# An antibody against a BRCT domain, side chain by side chain

A glutamine sits between a serine and a proline, just ahead of a highly charged helix, on the BRCT domain of DNA ligase 2 from Deinococcus deserti. This domain was the target for a series of antibody Fv variants.

Target: VRGEQLAGLNFVITGSLSQPRDELKALLEAAGARVTGSVTRKTSYLIAGQDAGSKLDRARELAVPVLDEAALGTLLHQRGVQLPGVQAS

Starting antibody: VH: EVQLVESGGGLVQPGGSLKLSCAASGFTFSDYSMNWVRQAPGKGLEWVARIEDPEYDYDTYYADSVKDRFTISRDDSKNTAYLQMNNLKTEDTAVYYCARLIETAGNKKSYWGQGTLVTVSS VL: QTVVTQEPSLTVSPGGTVTLTCGSSTGAFTWLNSVNWVQQKPGQAPRGLIGSFFLLVSGTPARFSGSLLGGKAALTLSGVQPEDEAEYYCLLYHGNLYVFGGGTKLTVL

The two are predicted to dock like this:
Amino acid sequence: VRGEQLAGLNFVITGSLSQPRDELKALLEAAGARVTGSVTRKTSYLIAGQDAGSKLDRARELAVPVLDEAALGTLLHQRGVQLPGVQAS
Amino acid sequence: EVQLVESGGGLVQPGGSLKLSCAASGFTFSDYSMNWVRQAPGKGLEWVARIEDPEYDYDTYYADSVKDRFTISRDDSKNTAYLQMNNLKTEDTAVYYCARLIETAGNKKSYWGQGTLVTVSS
Amino acid sequence: QTVVTQEPSLTVSPGGTVTLTCGSSTGAFTWLNSVNWVQQKPGQAPRGLIGSFFLLVSGTPARFSGSLLGGKAALTLSGVQPEDEAEYYCLLYHGNLYVFGGGTKLTVL
């Protein structure tokens, strides 16, 4: 069942991540988020991997919060995004 | 139904060139990155190249074994991905698959093409 | 140079349970890592089984499941069927590149 755990949130993804960007986008959208290519004042979070470029500068200009992957993981957990098969090792 | 159909394979001498095509249907092609994966006879799978969708500026990535010799590209108006292979070597002999490697939703039977054979021999 | 390691071969009886593992030279996997599983039967094109976040690809039988086990990715088949005899590849995303493991040949007998 599709979730709405991220409903109302808008994300932009930039830089090199542990996941392909389109794969992460698909997960966020399945949980009810919007994922767009440009940082605007309506962007909830910029997800920034390594070597983030001009989108990071734009996020800072617009005071858009920036998440690294660890912070994204925390947000997903706090919002109740459940992932089958994930266990602590 | 998702279909990916590769074409353009054949026999070529070392140092030669070929251009492979991957015609896609059954999904919104411009929403997905596309990949080439190859399999040498009797061997395992080897990822070759990826091209991202237009949202990510068509960024490209290559395995070290093909970097600077192969170029991945796409034409979203034709729902087609391409692999330009230059300066071919005998170790490039393989079946080449195009693939949409990302599957997080949907009900498609296959996100891999049938493959096209490239033989590089003198 | 990233190396992705899988068991070369495993054998299981019909109805049994088997777990295939996938480890990386880059370190232990976490739930944030993208590790996919791909099945290939003799003479056929590969097909996806488990996508990112350990989610089943549409059409994958429920007897397949993906997980983390001791810092490795794991593919578990419960109630194995004869048609599950195949080669299984894990596919790791790292540093903007994909890397396949060497594959596990699963024999069902």

All structures and binding changes here came from computed predictions of each variant's interface, not from measurements. Each step made substitutions in the incumbent, the best design so far, and was compared with it. Antibody residues are labelled heavy or light and numbered sequentially along each chain.

## The charged helix

Step 1 changed heavy Tyr56 to Asp and heavy Asp59 to Trp in CDR-H2. The tyrosine had rested against target Arg21, and the aspartate had formed a salt bridge with it. The pair was predicted to impair binding. The variant could not be placed reliably, so lost support for Arg21 is only a plausible cause, and neither substitution can be singled out.

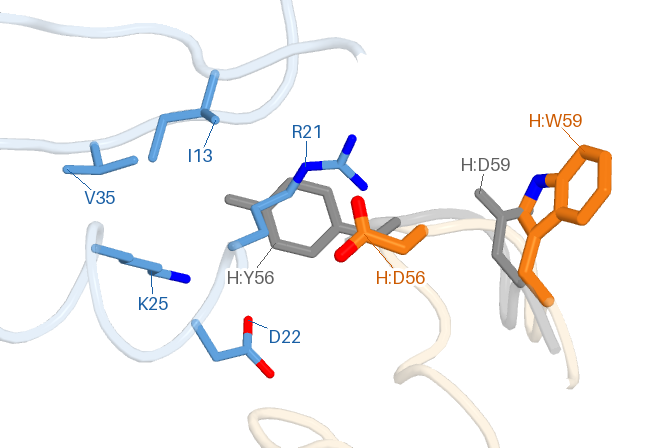
Heavy Tyr56 to Asp and Asp59 to Trp near target Arg21, Asp22 and Lys25, with old side chains gray, new ones orange and target residues blue. Only one of the repeated predictions is pictured each time, with dashes for its possible hydrogen bonds; only those that persist from model to model count as bonds in the text.

In step 2, light Ser52 to Asp altered a CDR-L2 residue that hydrogen-bonded to target Glu23 through both backbone and side chain. The variant was expected to be a far weaker binder. Its position was uncertain, but a carboxylate beside Glu23 would probably be repelled.

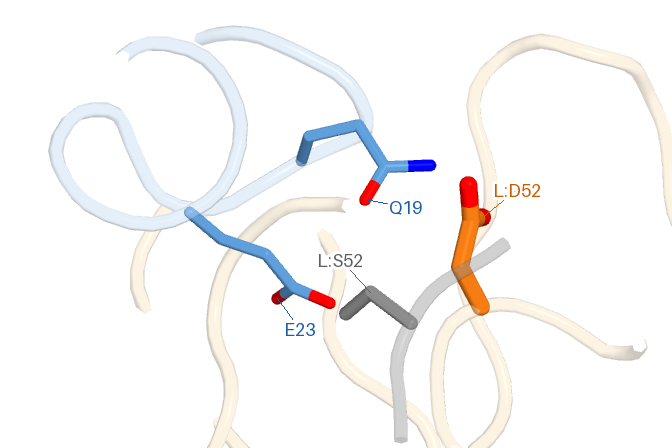
Light Ser52 to Asp, overlaid on the incumbent's pose, beside target Gln19 and Glu23.

## The hydrophobic patch

Step 3 combined heavy Glu103 to Val in CDR-H3 with light Trp31 to Pro in CDR-L1. The glutamate had no consistent partner, while the tryptophan covered target Gly73, Leu76, Leu83 and Val86. The pair was predicted to be beneficial, and both were carried forward.

Light Pro31 touched only target Leu83, and heavy Val103 made no lasting contact. Elsewhere, heavy Tyr56 reached target Asp22 and light Phe53 reached target Pro84, while some light-chain contacts with target Gln19, Pro20 and Glu69 disappeared. These shifts do not clearly explain the gain. Proline may have stiffened its loop, or removing a negative charge may have suited the helix's acidic residues.

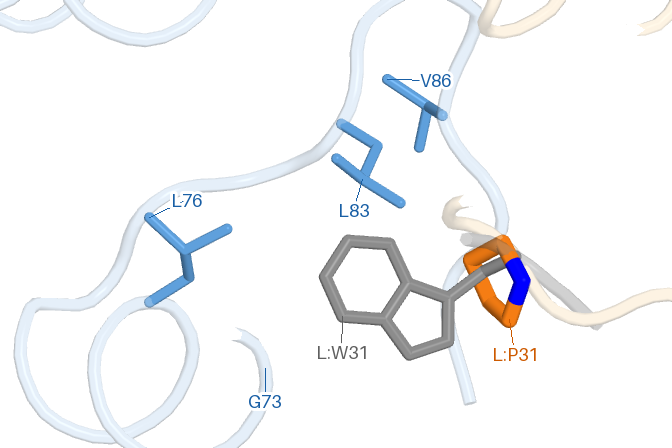
Light Trp31 to Pro against target Gly73, Leu76, Leu83 and Val86.

## Around the glutamine loop

Step 4 changed light Phe54 to Leu in CDR-L2 and light Tyr93 to Asp in CDR-L3. The phenylalanine had touched target Gly85, and the tyrosine had lain across target Ser18, Gln19 and Pro20. The prediction was strongly deleterious, with no dependable bound arrangement. Losing either ring could have been responsible.

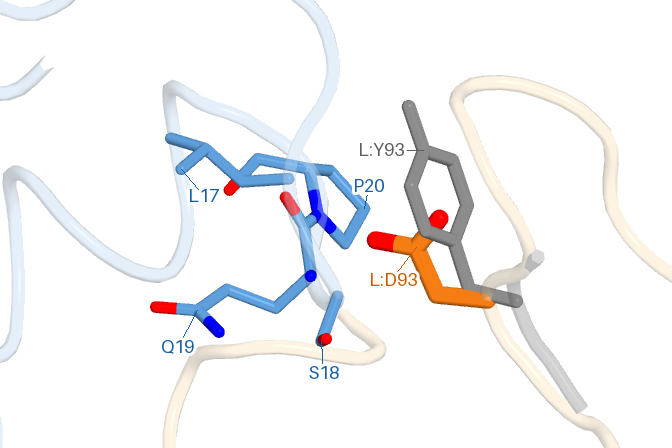
Light Tyr93 to Asp, overlaid on the incumbent's pose, by target Ser18, Gln19 and Pro20.

Step 5 made light Tyr93 to Val alone, at the same contact with target Ser18 through Pro20. This was predicted to impair binding severely. No clear complex emerged, perhaps because valine, though hydrophobic, is too short to span that stretch.

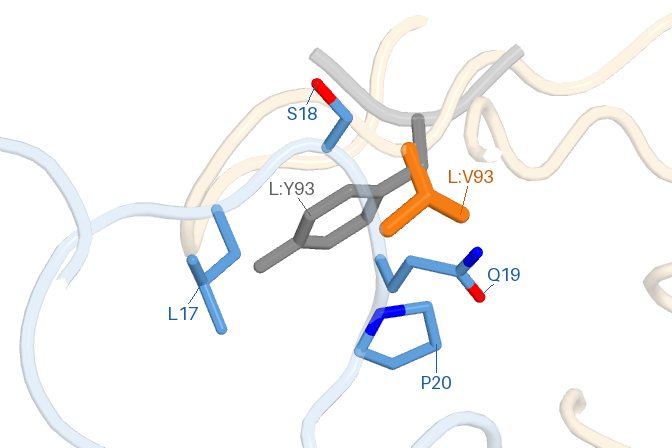
Light Tyr93 to Val beside target Leu17 through Pro20.

Step 6, light Tyr93 to Gln, offered those loop residues a flexible, polar side chain. A much weaker binder was expected, and its placement was again unresolved. An ability to hydrogen-bond apparently could not replace the ring's broad, flat surface.

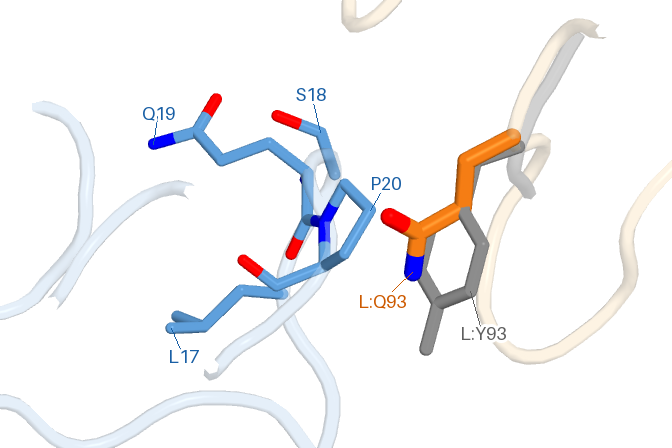
Light Tyr93 to Gln facing target Ser18, Gln19 and Pro20.

In step 7, light Ser34 to Arg changed a CDR-L1 residue that touched target Gln19, hydrogen-bonded to Glu23 and paired backbones with Ser18. It was predicted to be highly deleterious. Arginine might have attracted Glu23, but the model found no convincing fit, suggesting too little room for it.

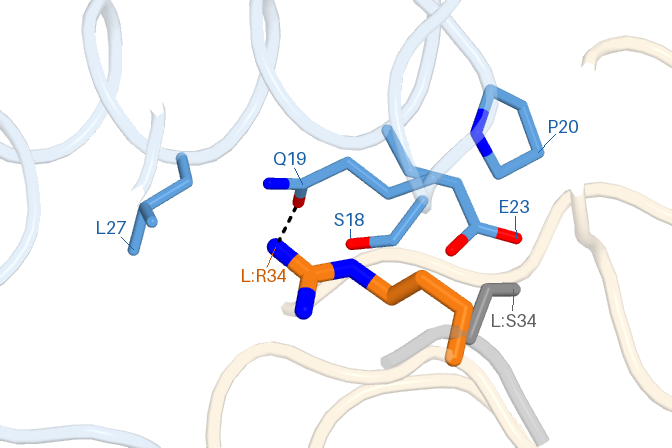
Light Ser34 to Arg among target Ser18, Gln19, Glu23 and Leu27.

Step 8 was light Leu32 to Phe, at a CDR-L1 position whose backbone hydrogen-bonded to target Gln19. It was predicted to be neutral, and leucine stayed. Phenylalanine kept the bond and reached target Glu69, Leu72, Gly73 and Leu83, while contacts elsewhere came and went. Those rearrangements may have offset the extra packing.

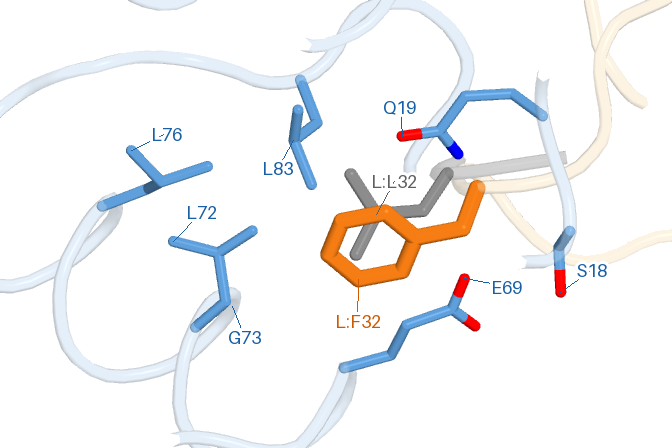
Light Leu32 to Phe near target Gln19, Glu69, Leu72, Gly73 and Leu83.

Step 9 paired heavy Glu52 to Gln in CDR-H2 with light Leu32 to Ala. The glutamate had formed a salt bridge with target Arg21, and the leucine had its backbone bond to target Gln19. Together they were predicted to impair binding greatly. With no trustworthy structure, the lost charge and the lost bulk both remain possible causes.

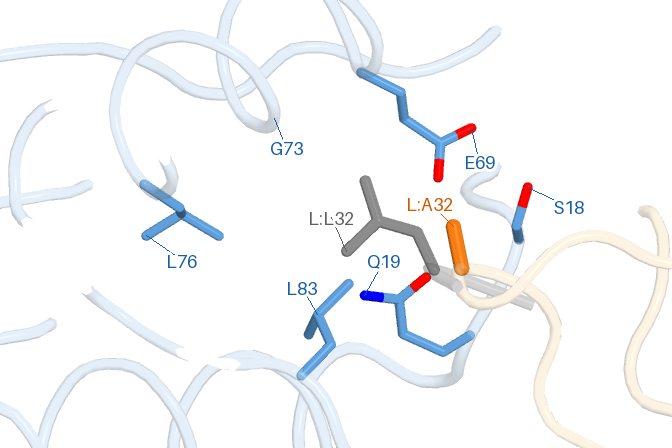
Light Leu32 to Ala near target Gln19, Glu69 and Leu83.

Step 10 brought light Asn33 to Gln in CDR-L1 and light Tyr93 to Arg. The asparagine had only grazed target Ser18, whereas the tyrosine covered Ser18 through Pro20. The result was expected to be a far weaker binder and had no well-defined placement. Given steps 5 and 6, losing the tyrosine was probably enough, though its share was not isolated.

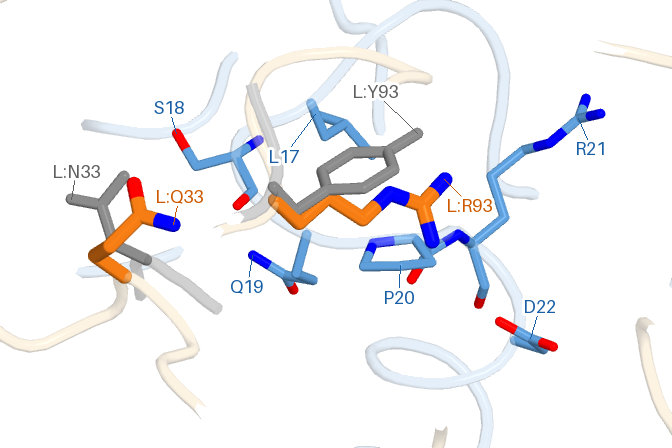
Light Asn33 to Gln and Tyr93 to Arg, overlaid on the incumbent's pose, along target Leu17 through Asp22.

## Where loop meets helix

Step 11, heavy Asp53 to Lys, reversed a CDR-H2 charge that had sat close to the similarly negative target Asp22. It was predicted to improve binding greatly, and the variant became the incumbent.

The lysine formed a salt bridge with target Asp22, which also gained a hydrogen bond from heavy Tyr56 and lost one from heavy Ser33. Turning repulsion into attraction is the likely explanation. It apparently outweighed the loss of heavy Glu52's bridge to target Arg21 and heavy Glu55's packing against target Lys25.

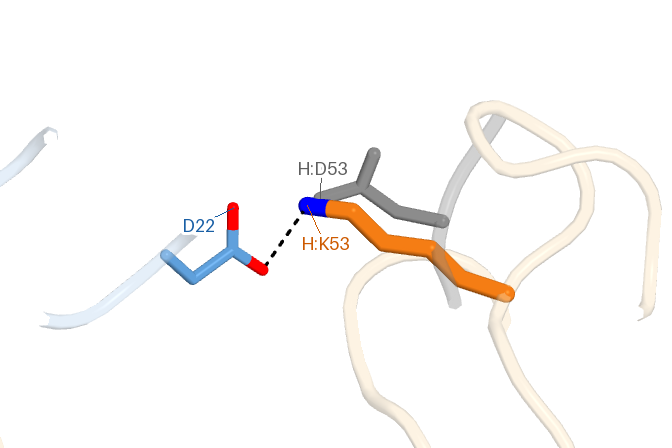
Heavy Asp53 to Lys opposite target Asp22.

Step 12 repeated light Tyr93 to Val in the new incumbent, where the ring still spanned target Ser18 through Pro20. Again it was predicted to be strongly deleterious. This time contacts could be read: valine touched Gln19 and Pro20 but missed Ser18, supporting the idea that it was too small. New contacts from other antibody residues to target Ser18 and Glu23 did not compensate.

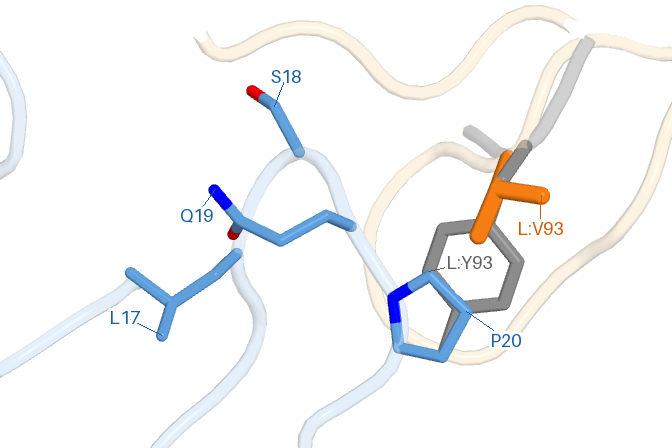
Light Tyr93 to Val alongside target Ser18, Gln19 and Pro20.

## Along the helix and its rim

Step 13 combined light Leu32 to Val with light Phe53 to Tyr in CDR-L2. The leucine now touched target Leu72 besides bonding to Gln19, and the phenylalanine leaned on target Glu23 and Leu27. A weaker binder was expected. Valine kept the backbone bond but lost Leu72. Tyrosine kept the ring's contacts, added target Leu83 and Pro84, and hydrogen-bonded to Gln19. The cost may have come from valine's shorter reach or from partly burying a hydroxyl.

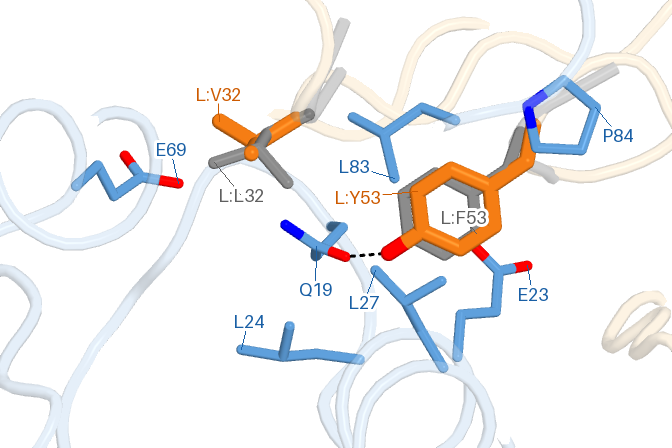
Light Leu32 to Val and Phe53 to Tyr around target Gln19, Glu23, Leu27, Leu83 and Pro84.

In step 14, heavy Val103 to Arg replaced a residue that just brushed target Glu23. This was predicted to be deleterious. Arginine also only brushed it, forming no salt bridge. Despite gains elsewhere, light Ser34 lost its hydrogen bond to Glu23, which may explain the decline.

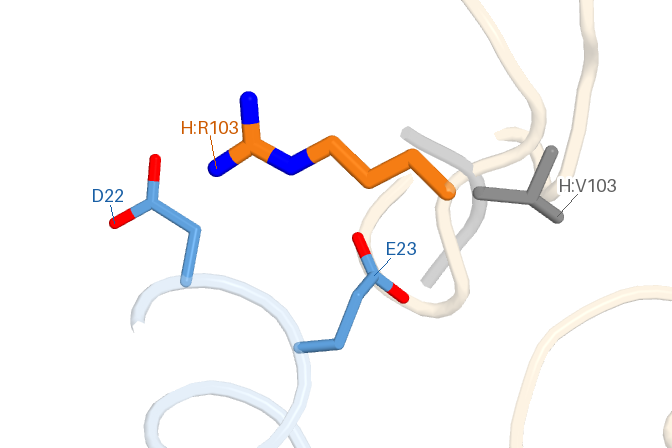
Heavy Val103 to Arg near target Asp22 and Glu23.

Step 15 made heavy Ala105 to Arg and heavy Lys108 to Tyr, at CDR-H3 positions without consistent target contacts. The pair was predicted to impair binding. Arginine skimmed target Ala30 and Pro84, tyrosine found no partner, and light Phe53 traded target Glu23 for Gln19 and Pro84. The contacts offer no clear cause.

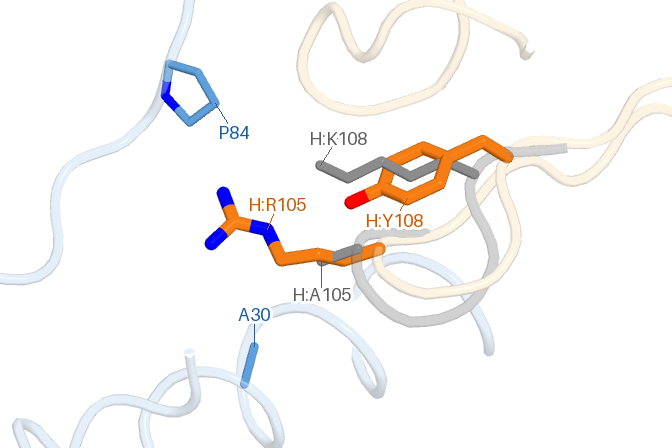
Heavy Ala105 to Arg and Lys108 to Tyr, with target Ala30 and Pro84.

## The whole interface

The best design came from step 11 and carried heavy Asp53 to Lys, heavy Glu103 to Val and light Trp31 to Pro. Its interface was modelled with confidence, and it was expected to be a far stronger binder than the start.

Final antibody: VH: EVQLVESGGGLVQPGGSLKLSCAASGFTFSDYSMNWVRQAPGKGLEWVARIEKPEYDYDTYYADSVKDRFTISRDDSKNTAYLQMNNLKTEDTAVYYCARLIVTAGNKKSYWGQGTLVTVSS VL: QTVVTQEPSLTVSPGGTVTLTCGSSTGAFTPLNSVNWVQQKPGQAPRGLIGSFFLLVSGTPARFSGSLLGGKAALTLSGVQPEDEAEYYCLLYHGNLYVFGGGTKLTVL

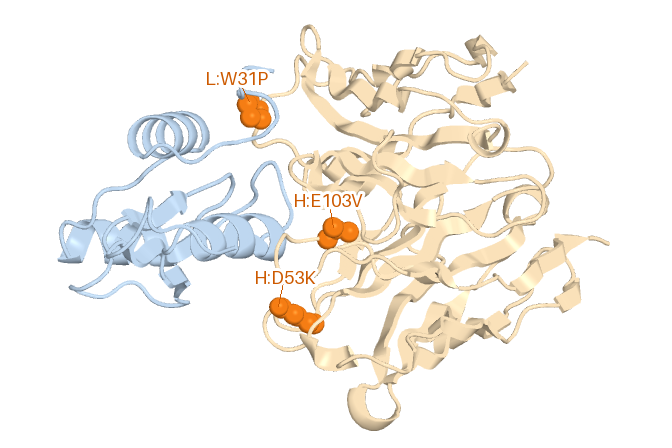
The final complex, with the target pale blue, the antibody pale orange and side chains that differ from the start as orange spheres.

The predictions favored a positive side chain at heavy 53, facing target Asp22, and tyrosine at light 93, across target Ser18 through Pro20. Beside target Glu23, they preferred small, neutral serines at light 34 and 52. Hydrophobic light Pro31, Leu32, Phe53 and Phe54 and heavy Tyr56 supplied surrounding contacts, though the evidence for them came mostly from paired substitutions, and light 32 also accepted phenylalanine.

The predictions argued against acids next to target Asp22 or Glu23, a bulky arginine at light 34, and removing the ring at light 93. Added positive charge was predicted to help only where it formed a salt bridge, and extra contacts alone were no promise of a better design.